The target was the DM10 domain of EF-hand domain-containing family member C2 from Danio rerio.

Target sequence: VSNVLRFVGKMLTDSPVDKERVFIICFYLTDDTIAVFEPPQRNSGVIGGKFLERGRVKKPGQELFKSEMSEYFTAQDLYVGAHLLLNSQPFQLVDADDFTFSYMEQHA

Starting antibody Fv, with VH and VL each numbered sequentially: VH: QVQLVQSGAEVKKPGASVKVSCKASGYTFTKFYIHWVRQAPGQGLEWMGYIDPENGETKYNEKFKGKATMTSDTSASTAYMELSSLRSDDTAVYYCARAFITGTYSLGYWGQGTTVTVSS VL: DIVMTQSPSTLSASVGDRVTITCKASQSINEWYAWYQQKPGKAPKLLISDYGELMSGVPSRFSGSGSGTEFTLTISSLQPDDFATYFCQQNDEDPLTFGQGTKLEIK

This is the structural model for those sequences.
């Protein structure tokens, strides 16, 4: 059985239009990958779609002169309040599904 | 753990009304819409609408406007659906349900259902 | 209203079989669908949400695919616990609508 952490994300932005957008950030525990999609919003004309294809996501602040690969996000980096750089846009995680809250509580 | 617990089965005569309750626990009640879905005997699922417990706003499937009235009591973490002017074809199981995460309409949590039987 | 049409209405299969249930929407709903399992006397259980996302706790033998107007639910190796009725749902626009259901029976 594969388990996925799911968060609600909001863009950190000054754009009034983008401030209303809502995203679902999925973290796949099996391989530490992230996918992001934007559900349709019924009262705003937002069609939604896949915002970020599933893949490993590098943490911000990568050093060019390091000999190792940049650090990638892991489950411990994700919690309500965390900031992520997704598809070159800054996001804050503002909520989670109930499985994710239970997971975070058990692994705190 | 998220739980939606509904009131018990009802047997009603045509012309009566019924009020079904849905008590929520295990989460912040005002964060999610409460959806209502009916299932007539041997039939599929029909979405009836939802209520936003934060502000009391409702959205009804046009089929059920005038039949169903959805309300909530935030102090009791309870949503209600009243069916008026009952007819025999209102006989069904009525479910309350909640999305699995905010921002979607995929219903991840369901009450156990309330059977309403309308018979003379 | 978007009409969701499931096929087949009834499906007989044996444990271990690969099973596919199809749902067709009367207009494009992109990837905004869900699949539910319902056993007699029980509320529906959400299996799959938008873009074929498998709900936590649902066995990986379940998968959803499709885009636009045609969507499938596949069970790769049927288990005894999987005999139930399955419903698709579109959640692209109001009113939310469900397919008429597919009853999966043991053979």

Nothing here was measured at the bench: every structure and every effect on binding is a computational prediction.

## Variant 1: VH I101E and VL S56L

VH I101, in CDR-H3, nestled among target residues R6, F7, V8, I24, A96 and D97, while VL S56, in CDR-L2, rested against target F99. The binder bearing VH I101E and VL S56L was predicted to engage the target far less tightly than the starting design, which remained the template for further mutations.

The variant could not be placed reliably on the target, so its contacts were unknown. Burying a carboxylate in a largely nonpolar patch is costly, which made I101E the likelier cause, although the two mutations were not separated.

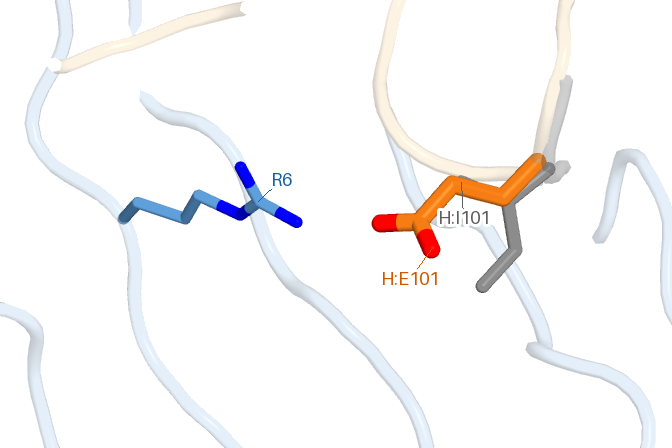
VH I101E near target R6, with the old binder overlaid on the new pose, the old side chain in gray, the new one in orange and the target residue in blue. Each close-up shows one of several predicted models, with close polar atoms joined by dashes; the text goes by what most predictions agree on, which may be fewer bonds.

## Variant 2: VH Y105Q and VL Y51A

Two tyrosines were replaced: VH Y105 in CDR-H3, which lay against target R42, and VL Y51 in CDR-L2, which touched target F37, G49 and K50 and hydrogen-bonded to the K50 backbone. Compared with the template, predicted binding was stronger, and this variant became the new template.

VH Q105 only grazed R42, and VL A51 made no lasting contact. Elsewhere, hydrogen bonds appeared between VH T102 and target D95 and between the backbones of VL G57 and target S2. Removing bulk may have let the Fv settle better, though neither mutation could be credited alone.

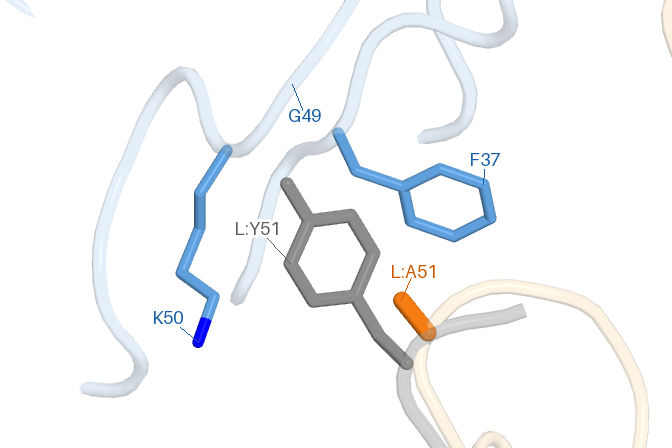
VL Y51A beside target F37, G49 and K50.

## Variant 3: VL N91T and D92F

In CDR-L3, VL N91 and D92 each hydrogen-bonded to target R42 through the backbone. Changing them to threonine and phenylalanine was slightly favorable for modelled binding, and both mutations were carried forward.

VL T91 brushed target P40, and VL F92 packed against it. VH Q105 now lay along R42, while VH T102 lost its bond to target D95. Aromatic rings pair well with proline, so the added packing may have just outweighed the lost hydrogen bonds.

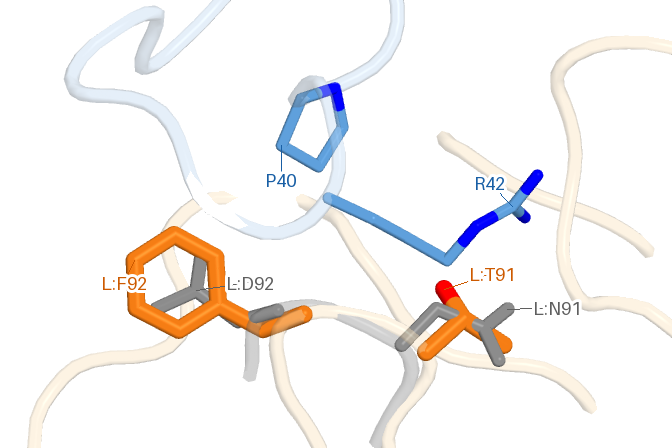
VL N91T and D92F with target P40 and R42.

## Variant 4: VH T102W and VL N30F

Aromatic rings replaced two lightly engaged residues: VH T102 in CDR-H3, which skimmed target V8, I24 and D95, and VL N30 in CDR-L1, which just reached target I47. Judged against the template, the variant's predicted hold was looser, and it was set aside.

Both rings found partners, VH W102 on target V8 and V22 and VL F30 on I47. However, the losses included the salt bridge from VH R98 to target D98 and the packing of VH I101 against target I24. The added bulk probably won new contacts at the expense of better ones.

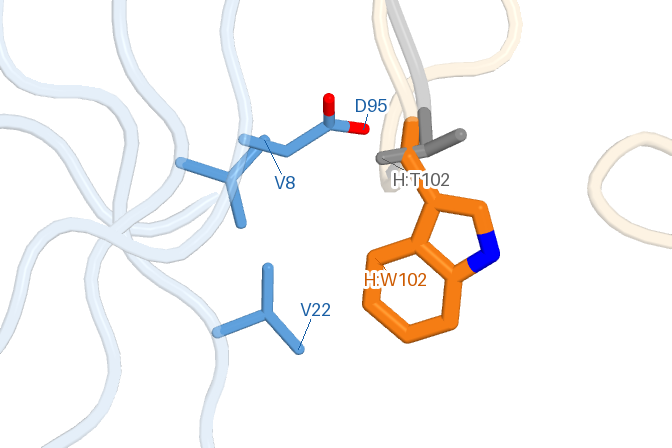
VH T102W with target V8, V22 and D95.

## Variant 5: VH Q105D

VH Q105, which lay against target R42, was changed to aspartate. The resulting binder was predicted to engage the target about as tightly as the template did, so glutamine stayed.

VH D105 formed a salt bridge with R42, but the backbone hydrogen bonds from VL G57 and V58 to target S2 disappeared. These changes may have cancelled, and a salt bridge often yields little once both charges have paid to shed water.

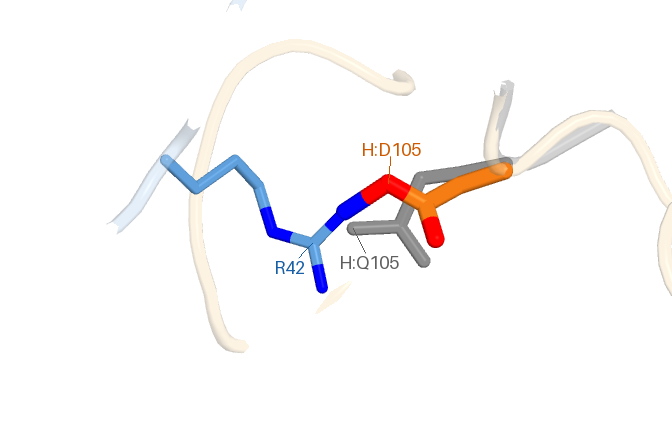
VH Q105D beside target R42.

## Variant 6: VH I101W

This mutation put tryptophan where VH I101 contacted target R6, F7, V8, I24, A96 and D97. Relative to the template, computed binding was far weaker, and isoleucine was retained.

No dependable binding arrangement emerged. Tryptophan is hydrophobic but much larger than isoleucine, so the site probably demanded a particular size and shape as well as nonpolar character.

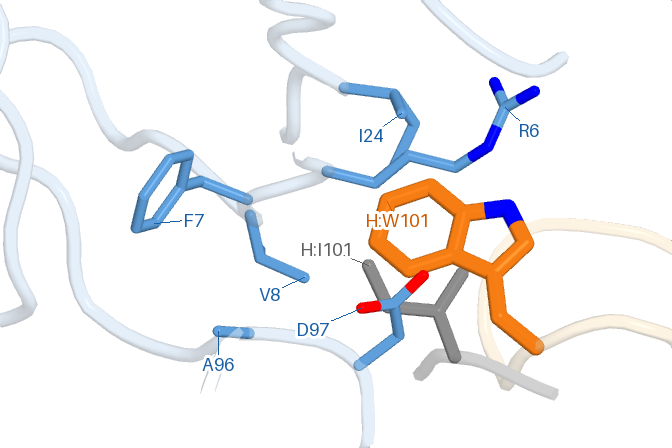
VH I101W with target R6, F7, V8, I24, A96 and D97.

## Variant 7: VH F100Y

VH F100, in CDR-H3, leaned on target R6, and F100Y added a hydroxyl to its ring. The mutation had essentially no effect on predicted binding and was not kept.

VH Y100 made only glancing contact with target R6, F37, D97 and D98. VH T102 regained its hydrogen bond to target D95, while other contacts faded, including VL D50 against target F37. The exchange appeared roughly even.

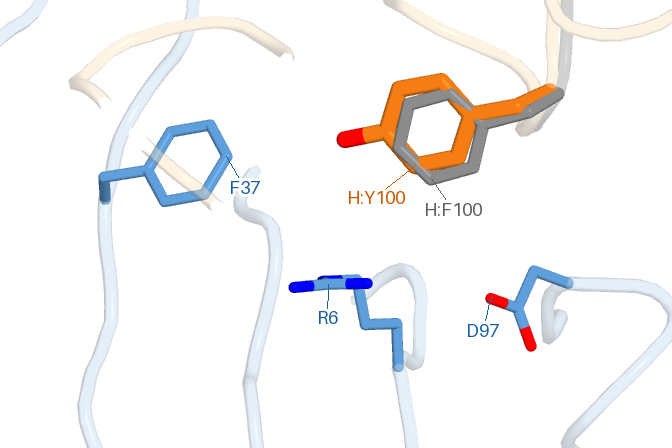
VH F100Y with target R6, F37 and D97.

## Variant 8: VH Y33D and VL F92K

VH Y33, in CDR-H1, scarcely reached target R42, and VL F92 sat against target P40. With aspartate and lysine in their respective places, the modelled hold on the target was firmer than the template's, and both mutations were adopted.

VH D33 formed a salt bridge with R42, whereas VL K92 only brushed P40. The new charge pair was a plausible source of the gain, but it was not tested alone. Since the bridge in variant 5 brought no net benefit, the placement of an acid may matter as much as its charge.

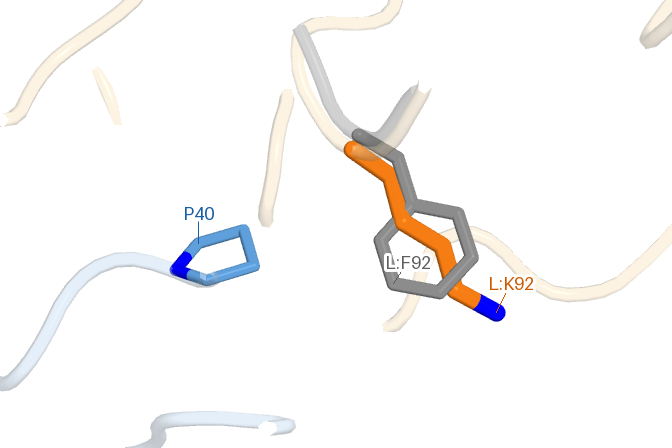
VL F92K beside target P40.

## Variant 9: VH F100V and VL N30G

Both mutations shrank a residue: VH F100, which rested on target R6, and VL N30, which grazed target I47. The binder carrying them was predicted to engage the target less tightly, and the template was unchanged.

VH V100 lost R6 and only skimmed target D97 and D98, while VL G30 had no steady partner. Despite some gains elsewhere, VH V2 and Y109 stopped packing against D98. Valine probably could not replace a flat ring against arginine, although a more flexible CDR-L1 may also have contributed.

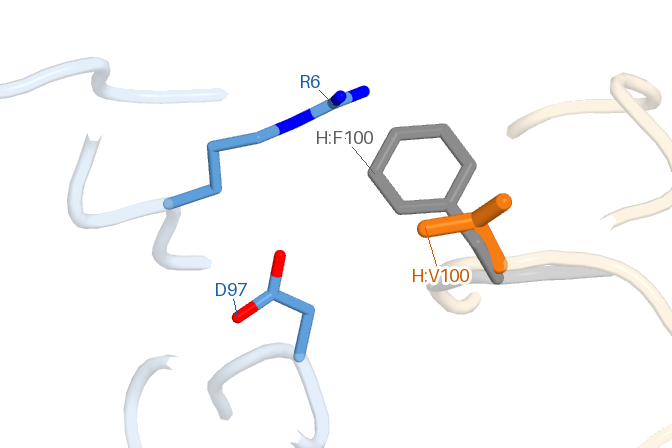
VH F100V with target R6 and D97.

## Variant 10: VH G103F

VH G103, in CDR-H3, made only faint contact with target P39 and P40. With phenylalanine there, predicted binding was stronger than the template's, and the mutation was carried forward.

The new ring covered target V8 and V22, and neighboring VH T104 came to rest on P39. Burying this nonpolar patch likely explained the gain. VH W102 had reached the same valines in variant 4, but position 103 seemed to offer a less disruptive approach.

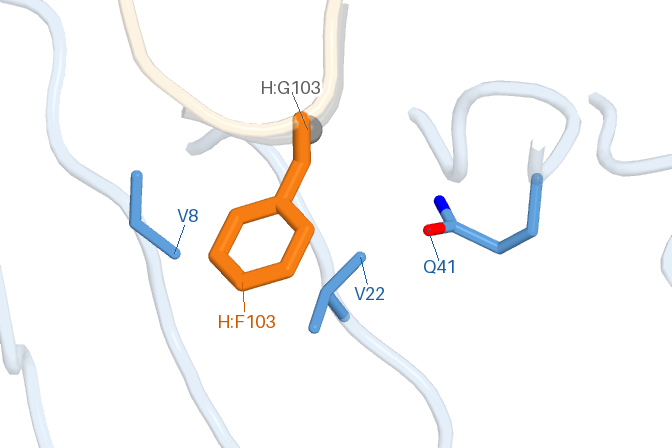
VH G103F with target V8, V22 and Q41.

## Variant 11: VL E53W

VL E53, in CDR-L2, formed a salt bridge with target R6, hydrogen-bonded to target Y28 and touched target C26. Replacing it with tryptophan was strongly unfavorable for computed binding, so glutamate stayed.

VL W53 packed against target Y28, A35 and F37 but made neither polar interaction. This site apparently needed a carboxylate that could satisfy the arginine and the tyrosine together, and aromatic surface was a poor substitute.

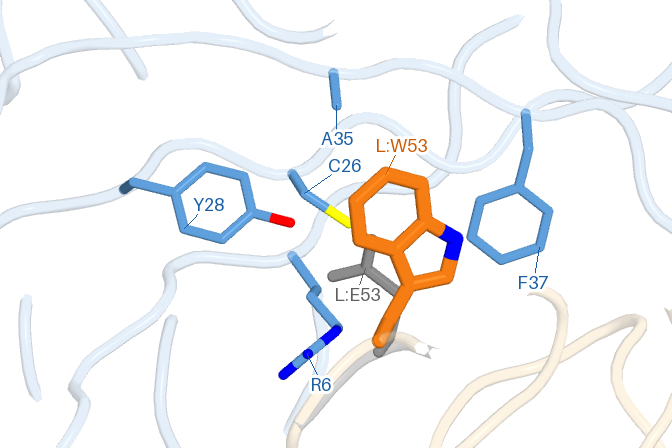
VL E53W with target R6, C26, Y28, A35 and F37.

## Variant 12: VL L54K

VL L54, also in CDR-L2, hydrogen-bonded to target R6 through its backbone. Judged against the template, the lysine variant's predicted hold was neither firmer nor looser, and leucine was kept.

The bond survived, as main-chain interactions often do when a side chain changes. Among the shifts elsewhere, target R42 lost its salt bridge with VH D33 and gained one with VL D94, which may have compensated.

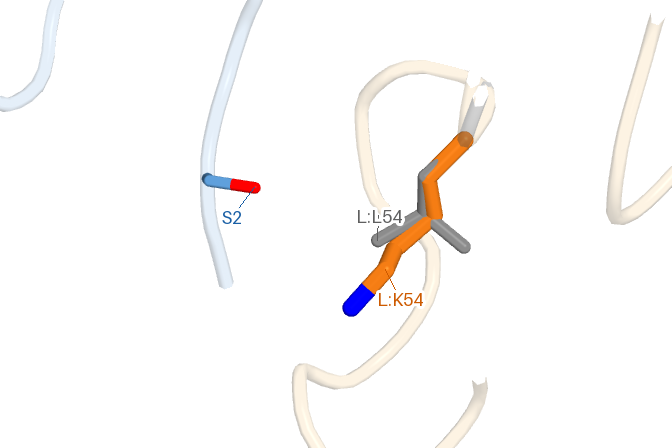
VL L54K with target S2.

## Variant 13: VH F100W

This mutation enlarged the ring that VH F100 laid against target R6. The binder bearing F100W was predicted to engage the target slightly more tightly, and it became the template.

VH W100 contacted both R6 and target D97. VH Y109 gained a hydrogen bond to target D98, and VL E53 added packing against target R6 and F37, although VH I101 no longer lay against R6. The broader ring probably filled this space a little better.

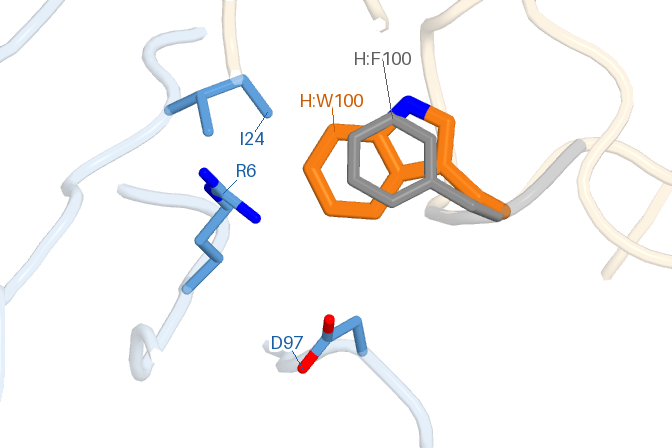
VH F100W with target R6, I24 and D97.

## Variant 14: VH F103I

VH F103 now touched target V8, V22 and Q41, and its backbone hydrogen-bonded to Q41. With isoleucine in its place, modelled binding was about equivalent to the template's, so phenylalanine remained.

VH I103 kept V8 and V22 and traded Q41 for target F23, I24 and P39, while VH I101 lost its packing against target F7 and I24. The patch seemed to accept either an aromatic or a branched aliphatic side chain.

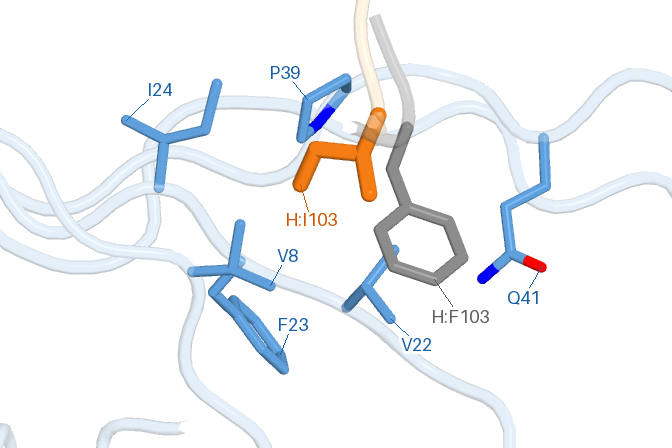
VH F103I with target V8, V22, F23, I24, P39 and Q41.

## The final design

The best design was variant 13, which carried VH Y33D, F100W, G103F and Y105Q together with VL Y51A, N91T and D92K. It was predicted to bind far better than the starting Fv, and its interface was modelled with confidence.

Final sequence: VH: QVQLVQSGAEVKKPGASVKVSCKASGYTFTKFDIHWVRQAPGQGLEWMGYIDPENGETKYNEKFKGKATMTSDTSASTAYMELSSLRSDDTAVYYCARAWITFTQSLGYWGQGTTVTVSS VL: DIVMTQSPSTLSASVGDRVTITCKASQSINEWYAWYQQKPGKAPKLLISDAGELMSGVPSRFSGSGSGTEFTLTISSLQPDDFATYFCQQTKEDPLTFGQGTKLEIK

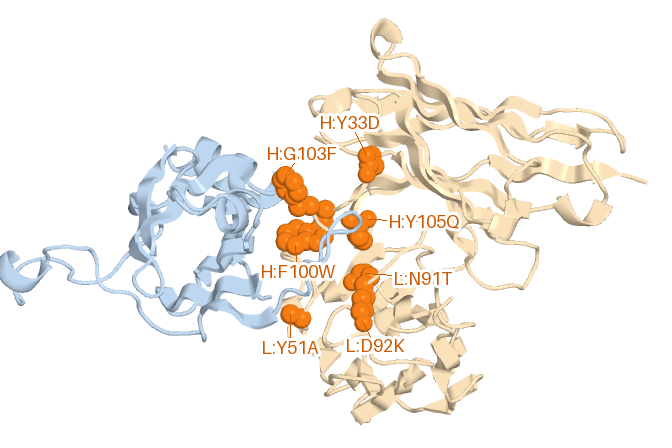
The final complex, with the target in pale blue, the binder in pale orange and the side chains that differ from the start as orange spheres.

## What the predictions favored

The predictions favored a hydrophobic CDR-H3 with closely fitted side chains. That meant isoleucine at VH 101 against target F7, V8, I24 and A96, phenylalanine or isoleucine at VH 103 over target V8 and V22, and an aromatic ring at VH 100 beside target R6, with tryptophan slightly ahead. VL W32 spread across target F37 to P40, G48 and G49, though it was never varied.

Charge pairs surrounded this core. The best supported was VL E53 with target R6, reinforced by its hydrogen bond to target Y28. The final model also paired VH D33 with target R42, and the unmutated VH K31 and R98 with target D95 and D98. VL 54 accepted leucine or lysine, and VH 105 glutamine or aspartate.

The changes to avoid were tryptophan at VH 101 or VL 53 and, on the less certain evidence of paired mutations, an acid at VH 101, a small side chain at VH 100, and bulky rings at VH 102 and VL 30 together. Added contacts tended to help predicted binding only when the hydrophobic core and its surrounding salt bridges were largely preserved.